# Designing a Helical Minibinder Against an Hsp90 ATPase Activator Homologue

The landmark of this site is a tryptophan on a target helix, close in sequence to a methionine and two prolines. Together they offer a binder a greasy, aromatic patch, while acidic side chains elsewhere on the site invite positive charge. The target is the Activator of Hsp90 ATPase homologue 1/2-like C-terminal domain-containing protein from Xanthomonadales.

Target sequence: MARTTLQADLAERQVILTRDFQAPRELVFQAFTDAGALARWWGPHGFNTEIVENQVQAGGRYHFVMRDGEGNAYPVRGQYVEVTPPGRLVMTDDCSCMPPEWLREHAADEMARGEAIVNTSVTTFEDLGDGRTRMRMEITCPNNRLRDGLVKAGMNEGWGESFEKLDAALRTP

The tryptophan is W102, and its neighbors are M98, P99 and P100. Beyond them lie a polar strand edge (N72, A73, Y74) and a helix bearing E157, E161 and E164.

The binder is a 65-residue helical minibinder. Its first helix makes most of the contacts, and its second adds a few near E70 and N72.

Starting design: MSELAEAHAMLHFEHMQRLNKLRRIKRAAKEDGNKELEKVVEETQKEARKEWRKLKKLVEEELAQ

Predicted structure:
Amino acid sequence: MARTTLQADLAERQVILTRDFQAPRELVFQAFTDAGALARWWGPHGFNTEIVENQVQAGGRYHFVMRDGEGNAYPVRGQYVEVTPPGRLVMTDDCSCMPPEWLREHAADEMARGEAIVNTSVTTFEDLGDGRTRMRMEITCPNNRLRDGLVKAGMNEGWGESFEKLDAALRTP
Amino acid sequence: MSELAEAHAMLHFEHMQRLNKLRRIKRAAKEDGNKELEKVVEETQKEARKEWRKLKKLVEEELAQ
């Protein structure tokens, strides 16, 4: 039967997230790329997300801002690397939005080398039949310490909450 | 980034993490029917938000100078 709870697995420098959705993969893929849809579901409970930029093509940039209603803003930036509807999406996530002290703790070597501190996600959408989709997101981090830091900061729980919002968005597209 | 701005950014991140954890505990308490825990968490959230709003205002005023 469908996997309606987020499954999170760890691998070398990776977190692998798997979840089933009760919608055809064309609709799920659209929800991952359409600005109107993203604004409805991106971000954990308690956040509203503004889509500032969303150039959905290889090399295109994206910029979202999650807002918590207390005047706090949390930017999320990166690029689309591959956009292959309806089955595959590759994106980067620029971690420079994290606090400098946090970055020094989790990415010191990368910072010393002047490297961009970037996660790369590969998301696939498998058609399960009967209007159902299996989403698998492989998030690769620059190093294991940063991967662990994101997990400790609640990244998996945050994605789980966002995907609950996506369930609701898919019921009322 | 100034020393104040960096410290504020870290406190901002920690505030978000704290509120996210409290929200998850409240949700679990509600699912379990534990009304006492749910109420304590709500009070804790209110105090955390109050403290943060005061700090944020003062830091932002200082940074705007």

Every structure and every effect described here was computed; none has been checked at the bench. Each round mutated the template, meaning the best design so far, and a variant replaced it only if predicted to be better.

## Round 1: F13->H

F13->H on the binder: predicted binding sharply down vs. the template, which stayed as it was. F13 sat on helix 1 and packed against the target's M98, P99 and W102. The model found no dependable placement for the variant, so H13's contacts cannot be read. A likely reason is that histidine is smaller and more polar than phenylalanine, a poor exchange against a greasy patch.

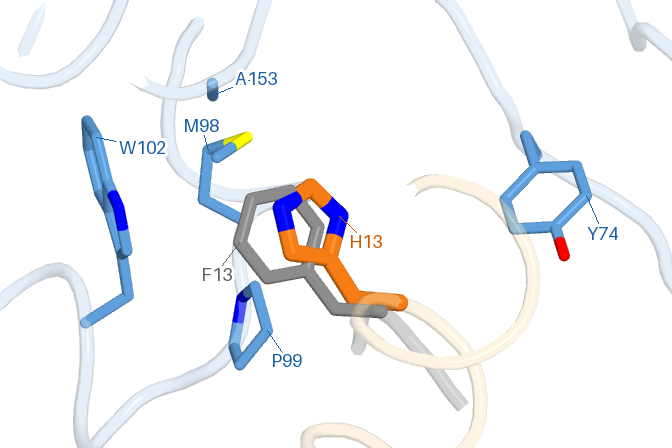
F13->H, with the old side chain in gray, the new one in orange and target residues Y74, M98, P99, W102 and A153 in blue; the variant is laid onto the earlier design's pose. These views use one predicted model apiece and draw its polar contacts as dashes; some don't hold up in repeat predictions, and the text doesn't count them.

## Round 2: A9->S/H12->E/A64->K

Introducing A9->S/H12->E/A64->K into the binder was predicted to keep its affinity for the target about the same, and the template was retained. On helix 1, H12 had hydrogen-bonded to and packed against N72 and Y74; E12 kept only the packing on Y74. Binder K56, on helix 2, picked up a hydrogen bond to N72, which may have offset part of that loss. S9 stayed at the edge of P99 and P100, as A9 had, and position 64 had no steady target contact before or after.

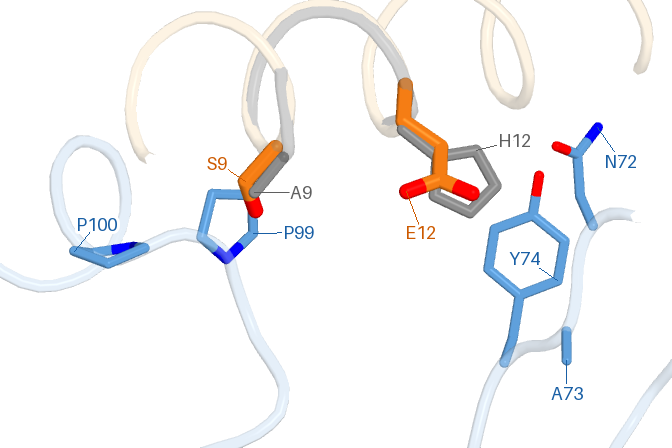
H12->E and A9->S beside target residues N72, A73, Y74, P99 and P100.

## Round 3: A7->K/H8->L/L19->Q

What A7->K/H8->L/L19->Q produced, where the target is concerned, was predicted tighter binding, and the variant became the template. A7, on helix 1, had no steady target contact, whereas K7 formed a salt bridge with the target's E101. That pairing of opposite charges is a plausible contributor, but the mutations arrived together. L8 touched nothing steadily, Q19 remained marginal to E70 as L19 had been, and binder R27 gained a hydrogen bond to H45.

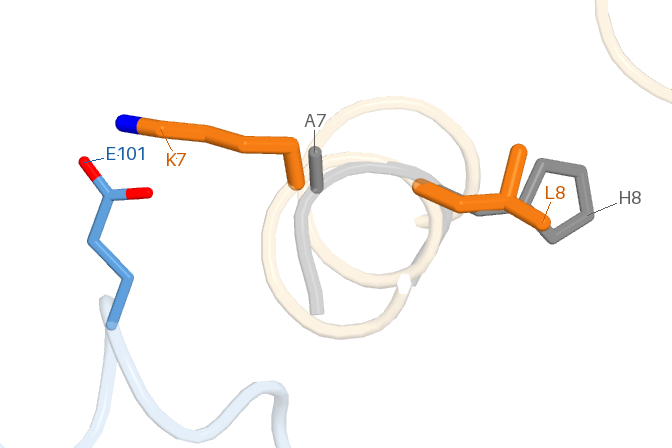
A7->K and H8->L, with target residue E101.

## Round 4: R24->N/R27->H/W52->N

Introduced into this binder, R24->N/R27->H/W52->N was a large predicted setback for binding, so the template did not change. R24 had packed on E157 and formed a salt bridge with E161; R27 had paired with E164 and hydrogen-bonded to H45. Both are on helix 1. W52, on helix 2, had hydrogen-bonded to N72. The variant's placement was too uncertain to show what replaced these contacts. Removing two arginines that faced acidic residues probably hurt, though the share owed to W52->N is unknown.

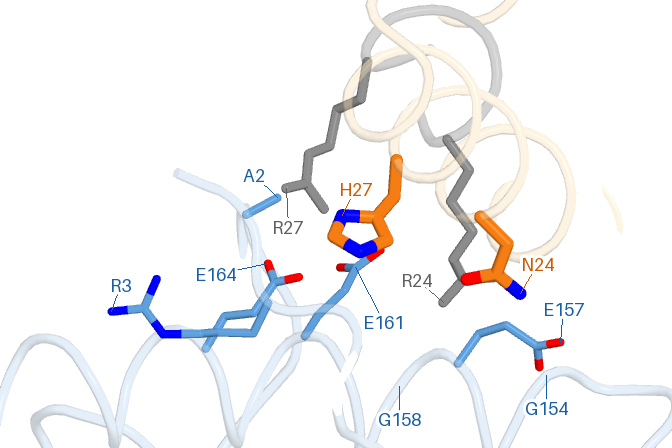
R24->N and R27->H, with target residues A2, R3, G154, E157, G158, E161 and E164.

## Round 5: F13->H

F13->H on the binder, now tried in the newer template: predicted binding again far down, and the template stood. This time the pose could be read. H13 still packed on P99 and W102 but no longer on M98. The inference from the first round holds: the smaller, more polar ring seems to fill this greasy site less well, even where it keeps an aromatic neighbor.

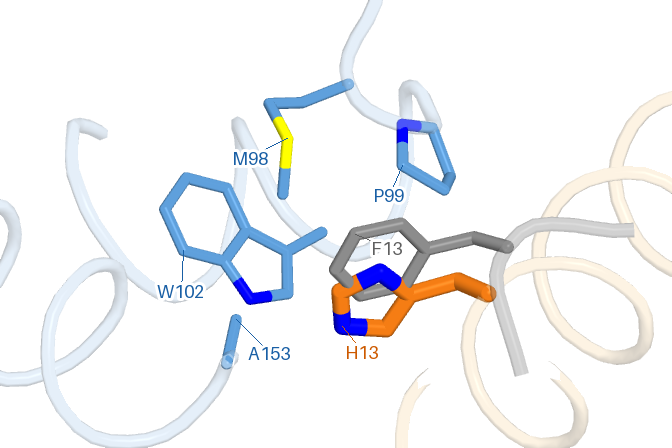
F13->H in the newer template, with target residues M98, P99, W102 and A153.

## Round 6: A9->W/F13->M/H15->N/K56->Y

Introducing A9->W/F13->M/H15->N/K56->Y into the binder was predicted to lower its affinity for the target by a wide margin; the template was kept. Before the change, F13 packed on M98, P99 and W102, H15 hydrogen-bonded to E70, A9 grazed P99 and P100, and K56 sat near G71 and N72. No reliable pose emerged afterward. Losing the aromatic ring at 13 may have contributed, but the contacts cannot apportion the damage among four simultaneous changes.

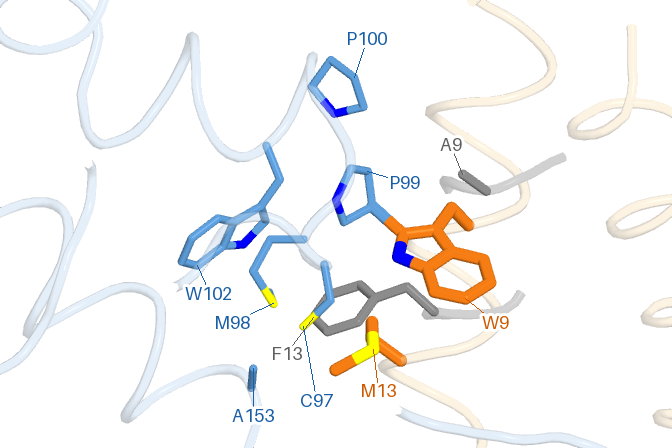
F13->M and A9->W, with target residues C97, M98, P99, P100, W102 and A153.

## Round 7: H12->Q

What H12->Q produced, where the target is concerned, was predicted tighter binding, and Q12 was carried forward. H12 had packed on N72 and Y74 with a hydrogen bond to Y74. Q12 kept the packing and instead hydrogen-bonded, through its side chain, to the backbone of A73. The modest inference is that an uncharged polar side chain suits this strand edge. The gain came even though binder R27 lost its hydrogen bond to H45.

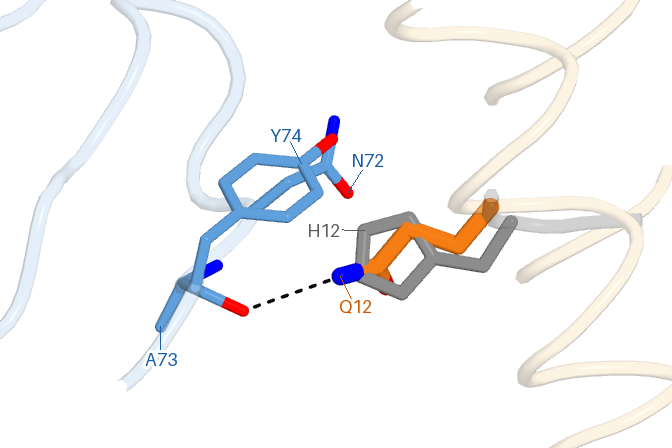
H12->Q at the strand edge formed by target residues N72, A73 and Y74.

## Round 8: E51->A

Introduced into this binder, E51->A was a neutral change for predicted binding, and E51 stayed in the template. The residue is on helix 2 and had no steady contact with the target, as either glutamate or alanine. With nothing at the interface altered, a flat result is unsurprising.

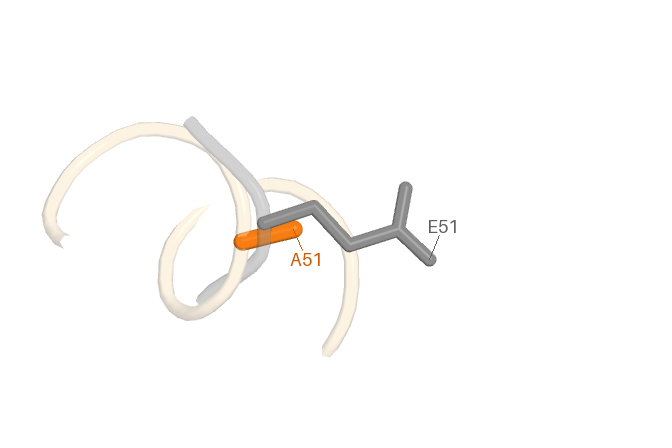
E51->A on helix 2, where no target residue is close enough to be drawn.

## Round 9: V41->A

V41->A on the binder: predicted binding flat vs. the template, which was left alone. This helix 2 position also lacked steady target contact before and after. Trimming valine to alanine removed some greasy bulk, but none that the target was using.

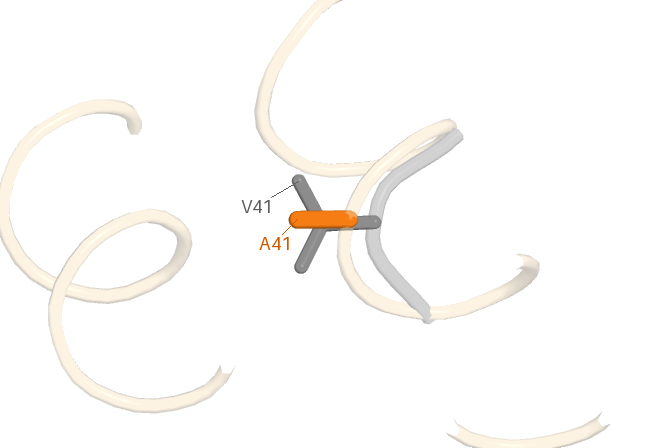
V41->A on helix 2, with no target residue near enough to be drawn.

## Round 10: A9->M/L11->A/Q17->V/V41->A

Introducing A9->M/L11->A/Q17->V/V41->A into the binder was predicted to raise its affinity for the target, and the combination became the template. A9 had only grazed P99; M9, longer and greasy, packed on both P99 and P100. V17 held the packing on A153 that Q17 had made, and position 11 had no steady target contact either way. M1 lost its packing on P100. V41->A had just proved neutral alone, so the gain probably came from the other changes, with M9's new contact the clearest candidate.

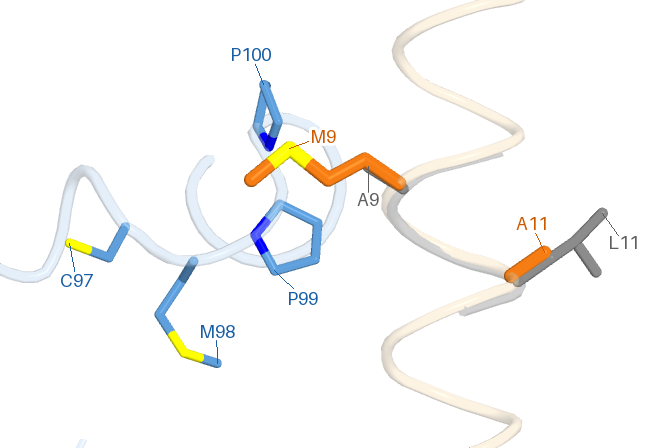
A9->M and L11->A, with target residues C97, M98, P99 and P100.

## Round 11: K7->L/Q12->K/N20->R/T44->I

What K7->L/Q12->K/N20->R/T44->I produced, where the target is concerned, was predicted weaker binding, so the template held. L7 gave up the salt bridge with E101, as an uncharged side chain must. K12 kept Q12's packing and its hydrogen bond to the backbone of A73. R20 gained hydrogen bonds to the backbone of A153 and G154, but binder R23 let go of H45, and R24 shifted its salt bridge from E161 to E157. Position 44 touched nothing steadily. New contacts did not guarantee a net gain, and no single mutation can be blamed.

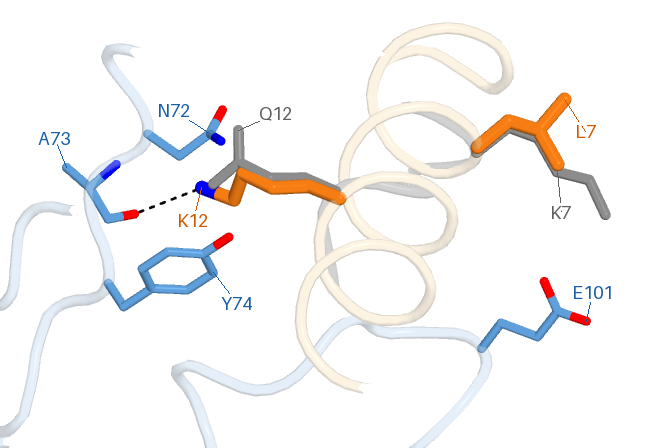
Q12->K and K7->L, with target residues N72, A73, Y74 and E101.

## Round 12: Q12->L/R23->K/R27->K

Introduced into this binder, Q12->L/R23->K/R27->K was a neutral change for predicted binding, and the template remained. L12 still packed on N72 and Y74 but lost the hydrogen bond to A73. K23 kept its salt bridge with E161 and its hydrogen bond to the backbone of H45, without the packing there. K27 stayed near E164 but no longer formed a clear salt bridge, and K56 lost its hydrogen bond to N72. The contacts alone would suggest a loss, and they do not explain why none was predicted.

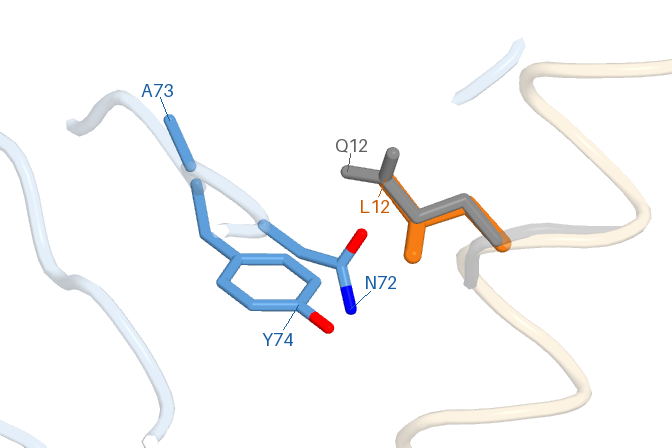
Q12->L, with target residues N72, A73 and Y74.

## Round 13: K7->Y/Q12->L/M16->F/Q19->R

K7->Y/Q12->L/M16->F/Q19->R on the binder: predicted binding down vs. the template, which was not replaced. Y7 lost K7's salt bridge with E101 and found no steady contact. L12 again lacked the hydrogen bond to A73. F16 kept M16's packing on F47 and Y74 and added M66, while R19 formed salt bridges with D68 and E70. The lost charge pairing at 7 may have mattered, but these changes cannot be separated.

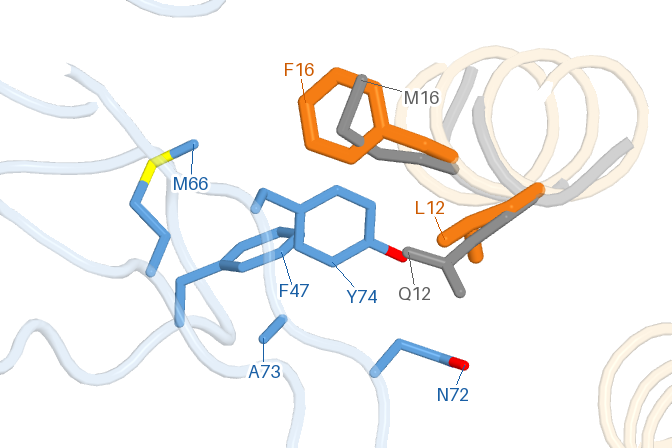
Q12->L and M16->F, with target residues F47, M66, N72, A73 and Y74.

## Round 14: R49->Q

Introducing R49->Q into the binder was predicted to keep its affinity for the target about the same; R49 stayed in the template. On helix 2, R49 packed on E70, and Q49 did likewise. The preserved packing may be why removing the positive charge cost so little.

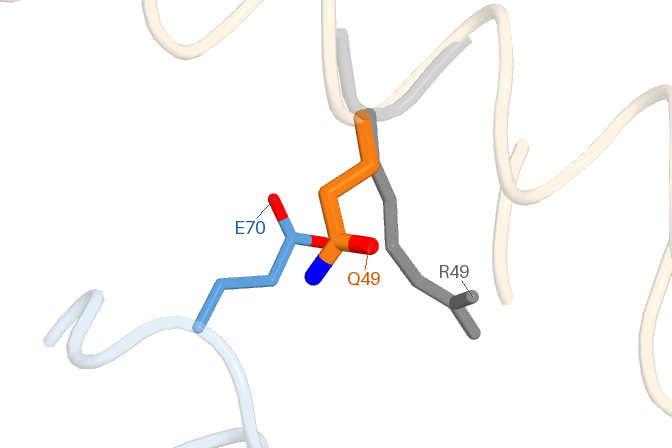
R49->Q, with target residue E70.

## Round 15: E6->R/M9->Q/M16->D

What E6->R/M9->Q/M16->D produced, where the target is concerned, was predicted to be much weaker binding, and the template stood. E6 had paired with the target's R104 and packed on P100, M9 had packed on P99 and P100, and M16 on F47 and Y74. The variant's pose was unreliable. Placing R6 near R104 sets like charges together, and D16 puts a charge where a greasy side chain had been; either could have hurt.

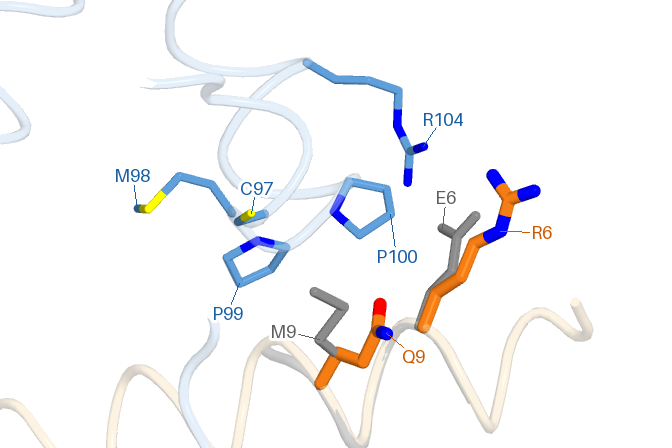
M9->Q and E6->R, laid onto the earlier design's pose, with target residues C97, M98, P99, P100 and R104.

## Round 16: Q12->V

Introduced into this binder, Q12->V was a setback for predicted binding, and Q12 was kept. V12 still packed on N72 and Y74, but it could not replace the side-chain hydrogen bond to the backbone of A73. Binder W52 also lost its packing and hydrogen bond at N72. Since L12 lost the same A73 bond in a variant predicted to be level, that loss alone may not account for the drop; the change at W52 may have added to it.

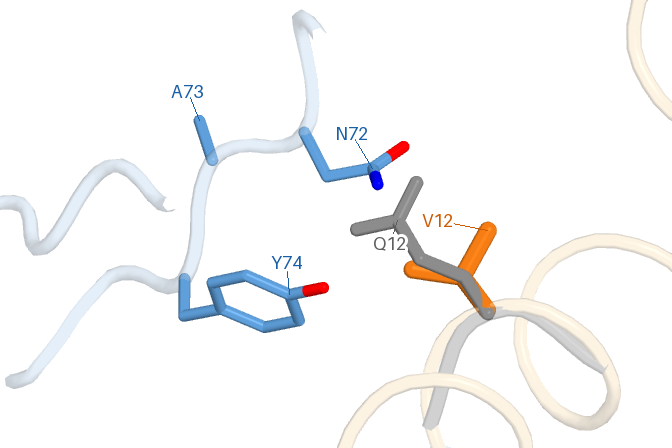
Q12->V, with target residues N72, A73 and Y74.

## The design that stood at the end

The best design was the template set in round 10. It differs from the start by A7->K/H8->L/A9->M/L11->A/H12->Q/Q17->V/L19->Q/V41->A, and is predicted to bind far better than the starting design.

Final design: MSELAEKLMMAQFEHMVRQNKLRRIKRAAKEDGNKELEKVAEETQKEARKEWRKLKKLVEEELAQ

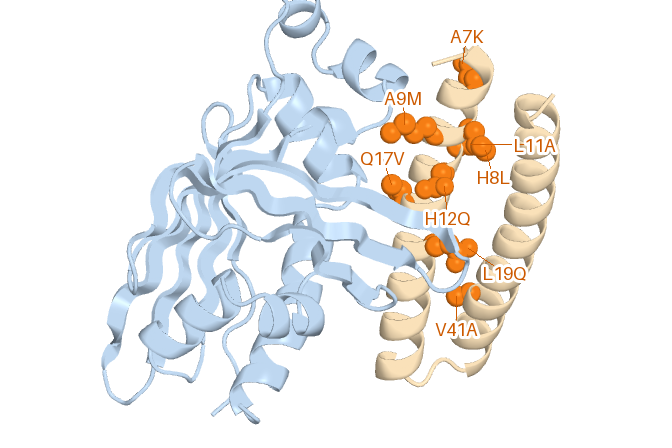
The whole final complex, with the target in pale blue, the binder in pale orange and the side chains that differ from the start as orange spheres.

## What this target wants from a binder

The predictions favor a first helix that is greasy at one end, polar in the middle and positively charged toward the other end. Position 13 gives the firmest lesson: keep phenylalanine against M98, P99 and W102, because histidine alone was predicted far worse in two templates. Methionine at 9 looks useful against the prolines, and methionine at 16 suits F47 and Y74, though both were tested only in combinations.

At 12, glutamine is the best-supported choice. Valine alone was predicted worse, while leucine's results depended on its companions. Lysine at 7 probably helps by facing E101, and E6 by facing R104; avoid reversing that second charge. Arginines at 23, 24 and 27 suit the acidic helix. Lysine looked tolerable at 23 and 27, whereas the set that lost the charge at 24 and put histidine at 27 fared very badly, with W52 changed as well.

Positions 41 and 51 look free to change to alanine, and 49 tolerates glutamine. Above all, a new contact is not proof of progress: some variants gained salt bridges or hydrogen bonds and were still predicted to bind less well.